The target was the NlpC/P60 domain-containing protein from Veronia.

Target sequence: MTRWYLLPVIMLFTGCVANQAVVNTAEPDQDEHFFHLPAFKHPPSANMIKARLETLFKEWKGTPYKWGGNSKRGIDCSAFTQISYKQIFSMHLPRTTRYQVSYGKRISLSEIDTGDLIFFKTRRDGYHVGIYIDENSFVHASTSKGVTISKLDSPYWTRAFWQVRRYF

Starting minibinder: QEEELFKKYGTPKQAEKFYAENPSPAGNFLLFFVHRYFKLREKKKEKSLEEAMKEFTKNFSEEDRKEFEKAFKEFLKFLKEEAKKEKQ

The two are predicted to dock like this:
Amino acid sequence: MTRWYLLPVIMLFTGCVANQAVVNTAEPDQDEHFFHLPAFKHPPSANMIKARLETLFKEWKGTPYKWGGNSKRGIDCSAFTQISYKQIFSMHLPRTTRYQVSYGKRISLSEIDTGDLIFFKTRRDGYHVGIYIDENSFVHASTSKGVTISKLDSPYWTRAFWQVRRYF
Amino acid sequence: QEEELFKKYGTPKQAEKFYAENPSPAGNFLLFFVHRYFKLREKKKEKSLEEAMKEFTKNFSEEDRKEFEKAFKEFLKFLKEEAKKEKQ
């Protein structure tokens, strides 16, 4: 069980809750306050990103939600996007949804594309984040279902929609 | 008449403008509907406006459906005003 921090701790990519057993050591060159790498000059194609998301989903599907979690025993929404972006883009996202929504390029809904971060305001509990796949779907760590694919045309997710960010 | 107005002026850009002036959960429904209908139109796969609205709202509660329908009517009023500005 890994414990997270809400602090901007340079030693911890995990943000918080941290941890451990797993964790391992972060890559040494990534301990700065760089919440995102520069955009790729030649980002992966949408088809490649989609294939990588599909592989990632098969690995993580059903992992339960755990606030502050970052492992197969439980993971939260921003940790899931963080692990996903490291695997797909070799990129280190900020640990928290609040920081993830603050950086990257703001993208209008009409320009959303595969791999973009999509953000939601979910009631009083704050913000939620997932990764856009295609016309009607995104992958995320759902508080009720764990790591899953949800539909954007669901009234719940459409109502909660907030904004889109592109880091790559 | 409403369908023709929507098809001519109901672009994702106009929906985003309307949404910026009227940020609400009902505005989100409108934004997503317009975005989706426009993509179908670009692919020449669009259904009639009535059929598209029925499909979009098939899983909505009665309250959500009424909120969407109200937002859509307000969007049509917005589009009528935008069309007047275009003639000026």

All structures and binding outcomes here were computed, and none was checked by experiment.

The first mutant combined F to Y at position 29 with F to L at position 32. Both sat in the binder's third helix, F29 against target P155, T158 and R159, and F32 against target L109, T158 and F161. The variant looked like a far worse binder than the starting design in the prediction.

Y29 hydrogen bonded to R159 but left P155, while L32 traded F161 for L152, and binder L31 lost touch with target L109. Disrupted nonpolar packing may have outweighed the new hydrogen bond, though neither substitution could be blamed individually.

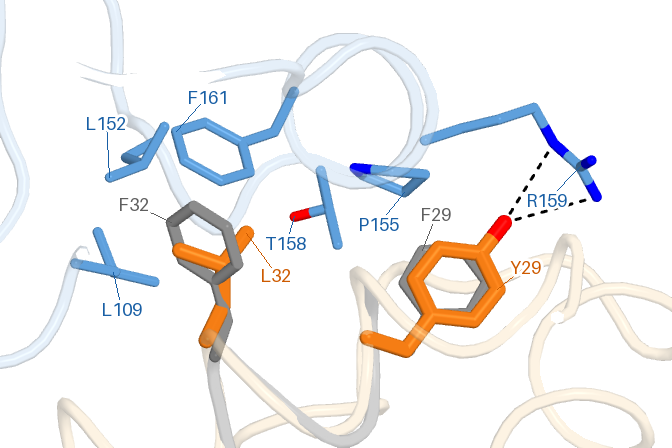
F to Y at position 29 and F to L at position 32 near target L109, P155, T158 and R159, with old side chains gray, new ones orange and target residues blue. These views use one predicted model apiece and draw its polar contacts as dashes; a bond that most other predictions lack is treated as absent in the text.

Next came D to S at position 64, in the binder's fifth helix, where the aspartate formed a salt bridge with target R159. Relative to the starting design, this made the protein a much poorer predicted binder.

No reliable bound arrangement emerged. Serine is short and neutral, so the likely cost was leaving R159 without an important charge partner.

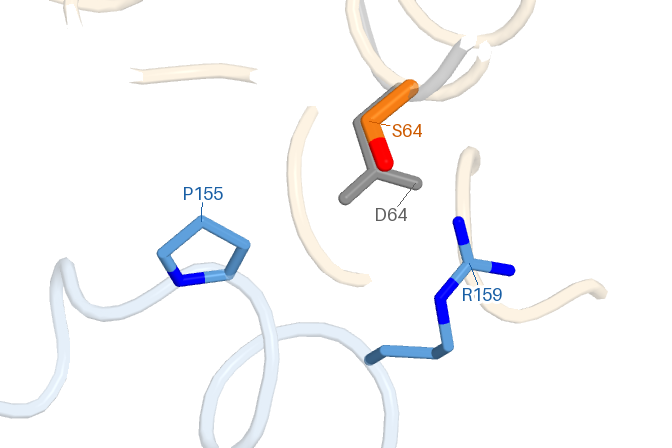
D to S at position 64, overlaid on the earlier pose beside target P155 and R159.

Another mutant carried P to W at position 25, a third-helix residue that rested against target R159. With tryptophan there, predicted affinity fell sharply.

W25 still touched R159, but the binder shifted on the target and its R36 stopped packing against target D153. The large ring probably could not fit where the compact proline had been.

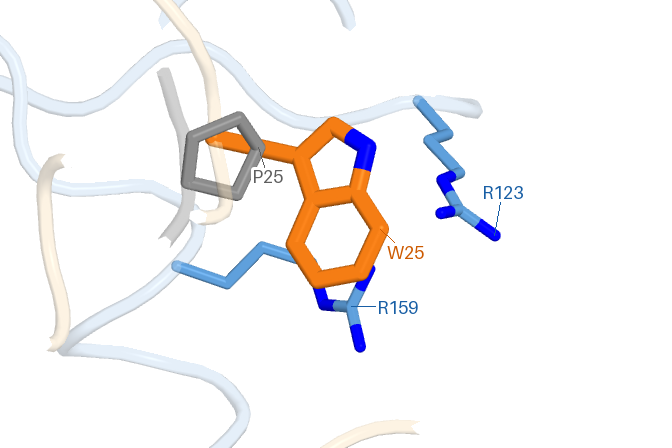
P to W at position 25, with target R123 and R159.

H to L at position 35 was then paired with F to I at position 60. Binder H35, in the third helix, leaned on target S110, and F60, in a loop, lay against target P155. This variant looked like a better binder in the prediction and became the best design so far, so both substitutions were carried forward.

L35 reached L109 as well as S110, and I60 kept the P155 contact. Binder F32 now touched target D153, although binder R36 lost its salt bridge to that residue. Leucine against leucine was a plausible hydrophobic gain, but the two substitutions were never separated.

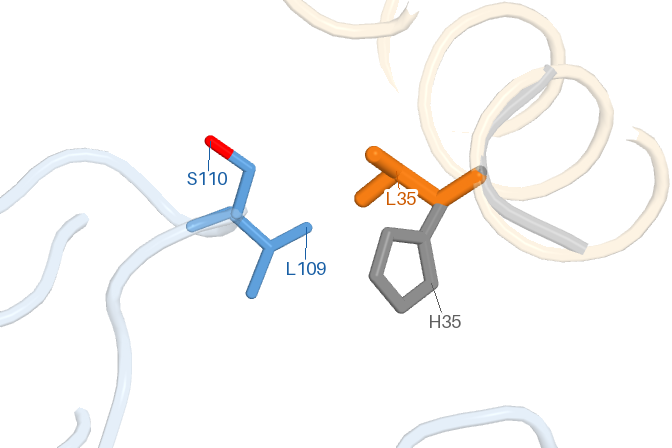
H to L at position 35 beside target L109 and S110, with the old binder overlaid on the new pose.

The next pair was F to R at position 32 and N to D at position 59. Binder F32 by then contacted target L109, L152, D153, T158 and F161, while N59, in a loop, only grazed target P155. Relative to the best design so far, the pair made for a much poorer predicted binder.

The mutant had no convincing docked position. Putting a charge into a largely nonpolar patch seemed the likelier problem, even with D153 nearby, but D59 may have contributed.

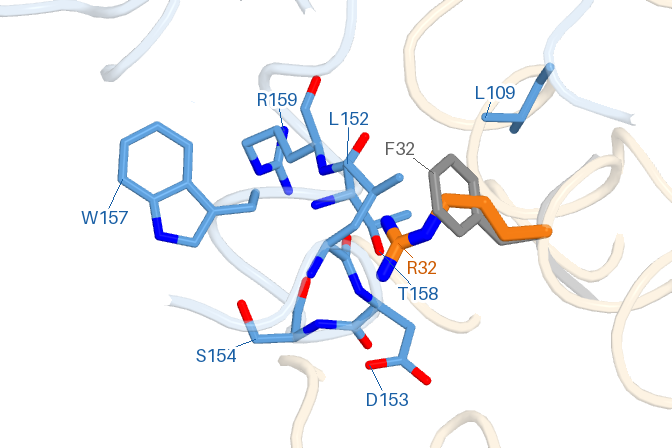
F to R at position 32, overlaid on the earlier pose among target L109, L152, D153 and T158.

F to M at position 32 came next, replacing the same ring that spanned target L109, L152, D153, T158 and F161. With methionine in the binder, predicted affinity rose, and this became the best design so far.

M32 packed against L152, D153 and T158, giving up L109 and F161. The contacts alone did not explain the gain. Perhaps a flexible hydrophobic chain fitted this surface more comfortably than a rigid ring.

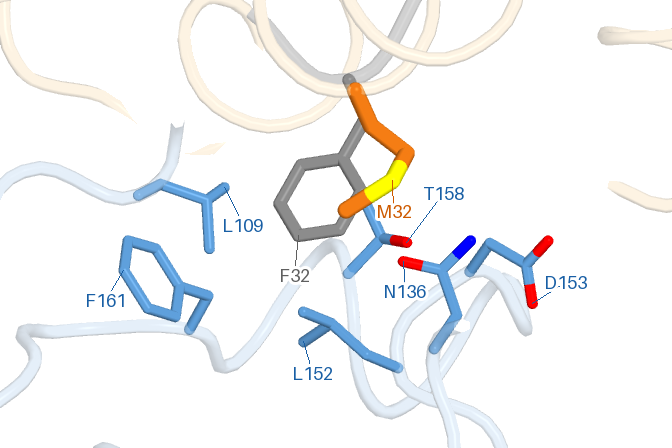
F to M at position 32, with target L109, L152, D153, T158 and F161.

The following mutant combined F to Q at position 29 with D to E at position 64. Binder F29 covered target P155, T158 and R159, and D64 paired with the charge of R159. The variant looked like a worse predicted binder than the best design so far.

Q29 hydrogen bonded to R159 but lost P155, as tyrosine had. E64 kept the salt bridge. Elsewhere, binder R36 and E67 gained bridges to target D153 and R159 respectively, while binder K39 lost one to target E135. The extra polar contacts may not have repaid the loss of the ring, though the longer acid at 64 could also have hurt.

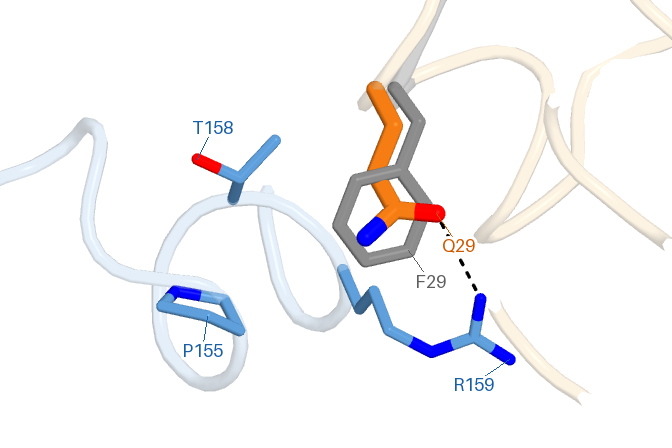
F to Q at position 29, with target P155, T158 and R159.

Then came R to D at position 36, in the third helix, where the arginine now only brushed target D153. Relative to the best design so far, this made the protein a far poorer binder by prediction.

D36 put a negative charge close to D153, the binder shifted, and the bridge from binder K39 to target E135 disappeared. Repulsion between the aspartates was the natural explanation. Even a residue making little contact can sit where charge matters.

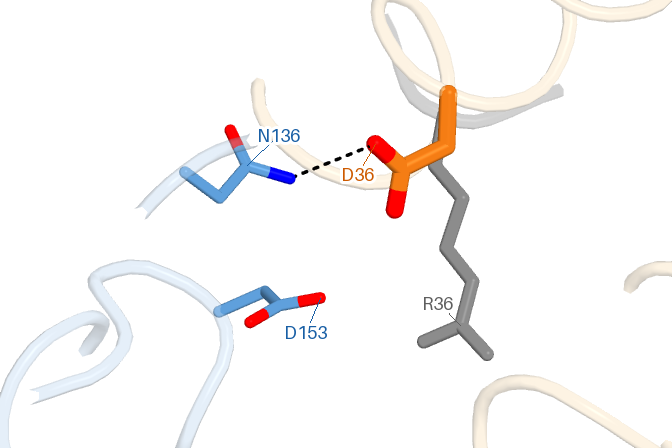
R to D at position 36, with target N136 and D153.

E to Q at position 16 was tried together with D to F at position 64. Binder E16, in the second helix, hydrogen bonded to target S108 and to both the side chain and backbone of S110, while D64 held target R159. With both substitutions, predicted affinity dropped steeply.

No dependable pose was found. Both acids had been neutralized at once, and the earlier serine result suggested that losing D64 could have been enough. The effect of Q16 remained unknown.

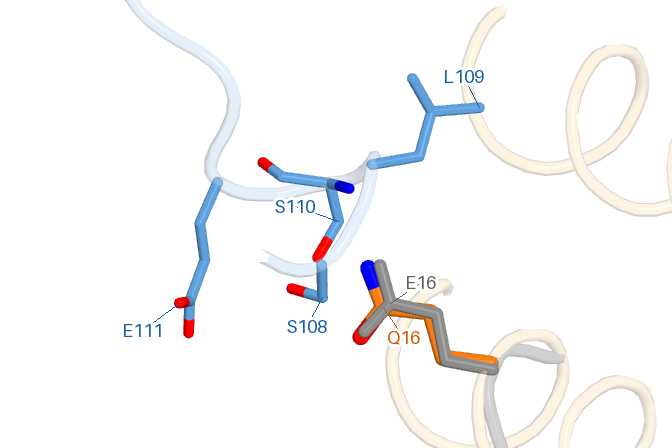
E to Q at position 16, overlaid on the earlier pose near target S108, L109, S110 and E111.

A single substitution followed, D to W at position 64, replacing the salt bridge partner of target R159. In the prediction, the variant looked like a far worse binder than the best design so far.

W64 lay against R159, but the salt bridge was gone. Aromatic rings can interact well with arginine, yet here that apparently could not replace an opposite charge.

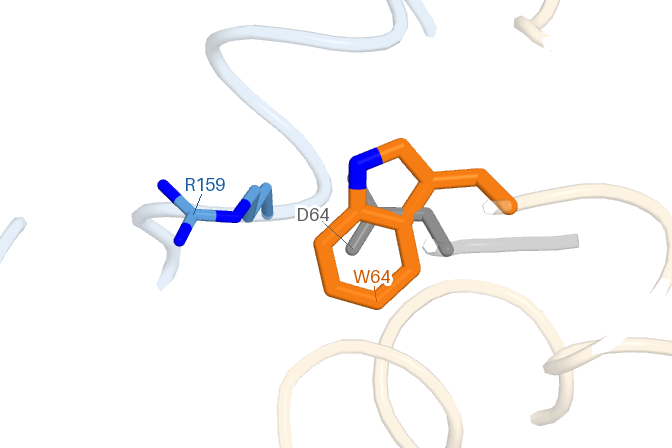
D to W at position 64, beside target R159.

The next mutant joined P to F at position 12 with D to S at position 64. Binder P12, in the second helix, had only marginal contact with target S110, and D64 was bridged to target R159. Relative to the best design so far, these made the protein a much weaker predicted binder.

F12 packed against L109 and S110, and S64 hydrogen bonded to R159, but binder E16 lost its hold on S110. The new ring may have crowded E16 out. Since serine at 64 had already fared badly alone, the cost of F12 itself was unclear.

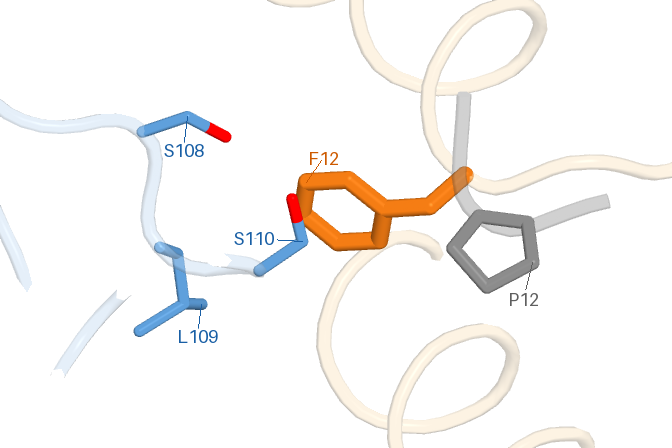
P to F at position 12, with target S108, L109 and S110.

M to N at position 32 changed the binder residue lying against target L152, D153 and T158. With asparagine there, predicted affinity fell a long way.

The binder no longer settled into a credible pose. A short polar amide probably could neither fill the space nor offer L152 a hydrophobic surface, which fitted the earlier result for the arginine-containing pair.

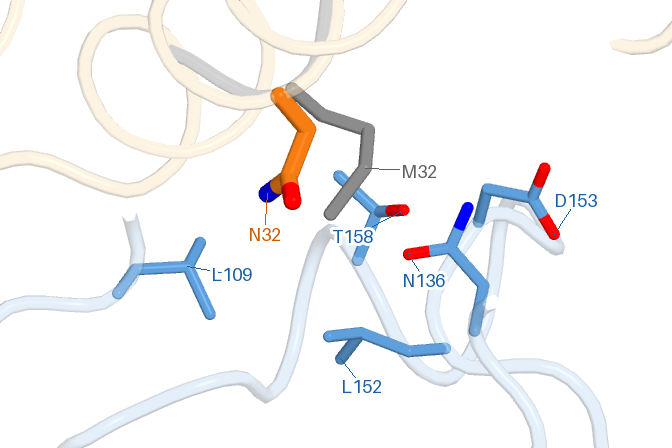
M to N at position 32, overlaid on the earlier pose near target L109, L152, D153 and T158.

After that came E to N at position 16, where the glutamate hydrogen bonded to target S108 and S110 and also packed against S110. The variant looked like neither a better nor a worse predicted binder than the best design so far, and E16 stayed.

N16 kept hydrogen bonding only to S110, and binder M32 lost contact with target T158. Evidently neither the negative charge nor the full hydrogen bond network was essential at this position.

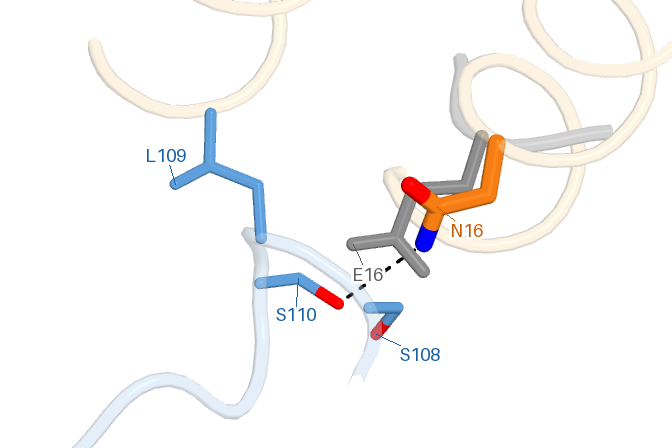
E to N at position 16, with target S108, L109 and S110.

R to K at position 36 altered the binder residue that was just skimming target D153. Relative to the best design so far, it made the protein a better predicted binder, and the lysine was carried forward.

K36 packed against D153 and formed a salt bridge with it. Arginine had made that bridge in some designs, so lysine's advantage was probably geometric, its shorter chain placing the same charge more suitably in this pose.

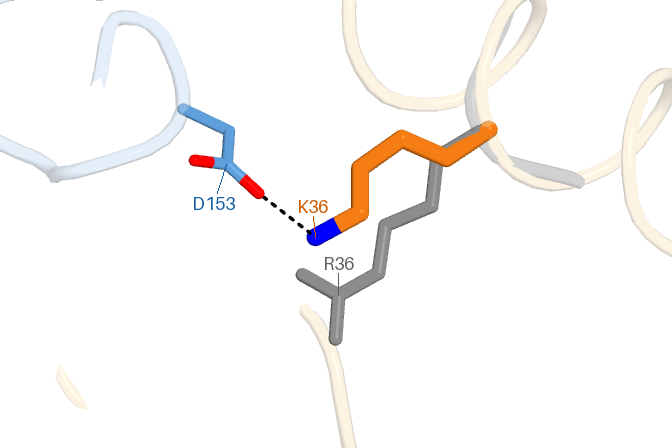
R to K at position 36, beside target D153.

F to A at position 29 removed the binder ring that sat on target P155, T158 and R159. With alanine in its place, predicted affinity fell heavily.

A29 kept only a faint contact with T158. This isolated position 29 and suggested that its packing mattered a great deal. Tyrosine, glutamine and alanine had all lost P155, pointing to that contact as a likely part of phenylalanine's value.

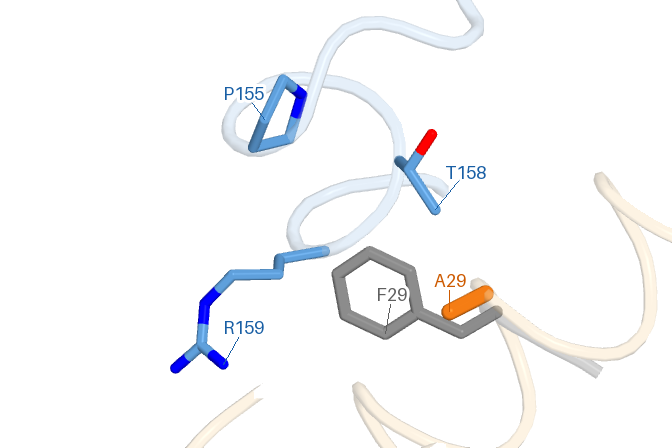
F to A at position 29, with target P155, T158 and R159.

D to H at position 64 again replaced the binder aspartate paired with target R159. The variant looked like a worse predicted binder than the best design so far.

H64 packed against R159 without a salt bridge, while binder E67 formed one instead. That partial compensation may explain why the drop was smaller than with serine or tryptophan.

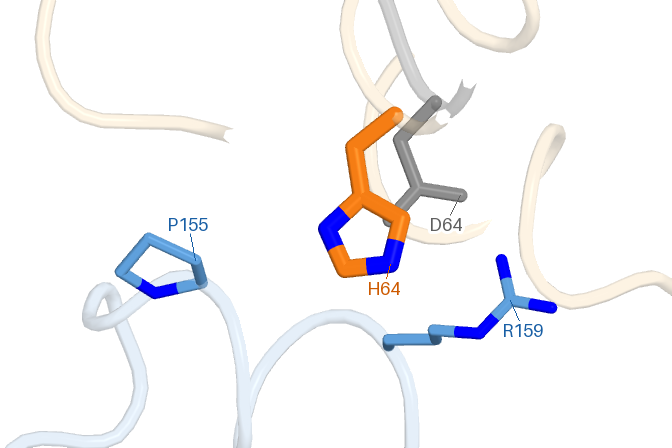
D to H at position 64, with target P155 and R159.

The best design overall carried F to M at position 32, H to L at position 35, R to K at position 36 and F to I at position 60. It was predicted to bind far better than the starting design, with a confidently modelled interface.

Final sequence: QEEELFKKYGTPKQAEKFYAENPSPAGNFLLMFVLKYFKLREKKKEKSLEEAMKEFTKNISEEDRKEFEKAFKEFLKFLKEEAKKEKQ

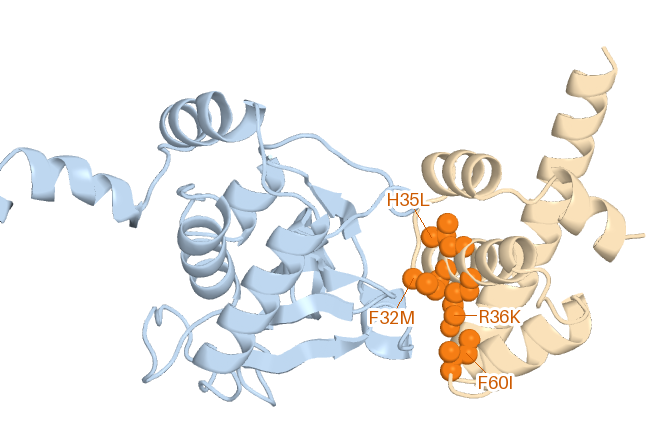
The whole final complex, with the target pale blue, the binder pale orange and the substituted side chains as orange spheres.

For this target, the predictions favored a hydrophobic core on the binder's third helix, flanked by matched charges. Position 29 did best as phenylalanine over target P155, T158 and R159, and position 32 as methionine against target L152, D153 and T158. Binder L31 and L35 covered target L109 and I60 met target P155, although L35 and I60 were only supported as a pair.

At the edges, the predictions favored aspartate at 64 for target R159, lysine at 36 for target D153, and compact proline at 25. Position 16 accepted either glutamate or asparagine as a hydrogen bond partner for target S110. Binder N28 hydrogen bonded to the backbone of target T158, R159 and F161 in both the starting and final designs, but its importance was never tested.

The predictions argued against small or polar residues in place of F29 and M32, a bulky ring at 25, an acid at 36, and any loss of the negative charge at 64.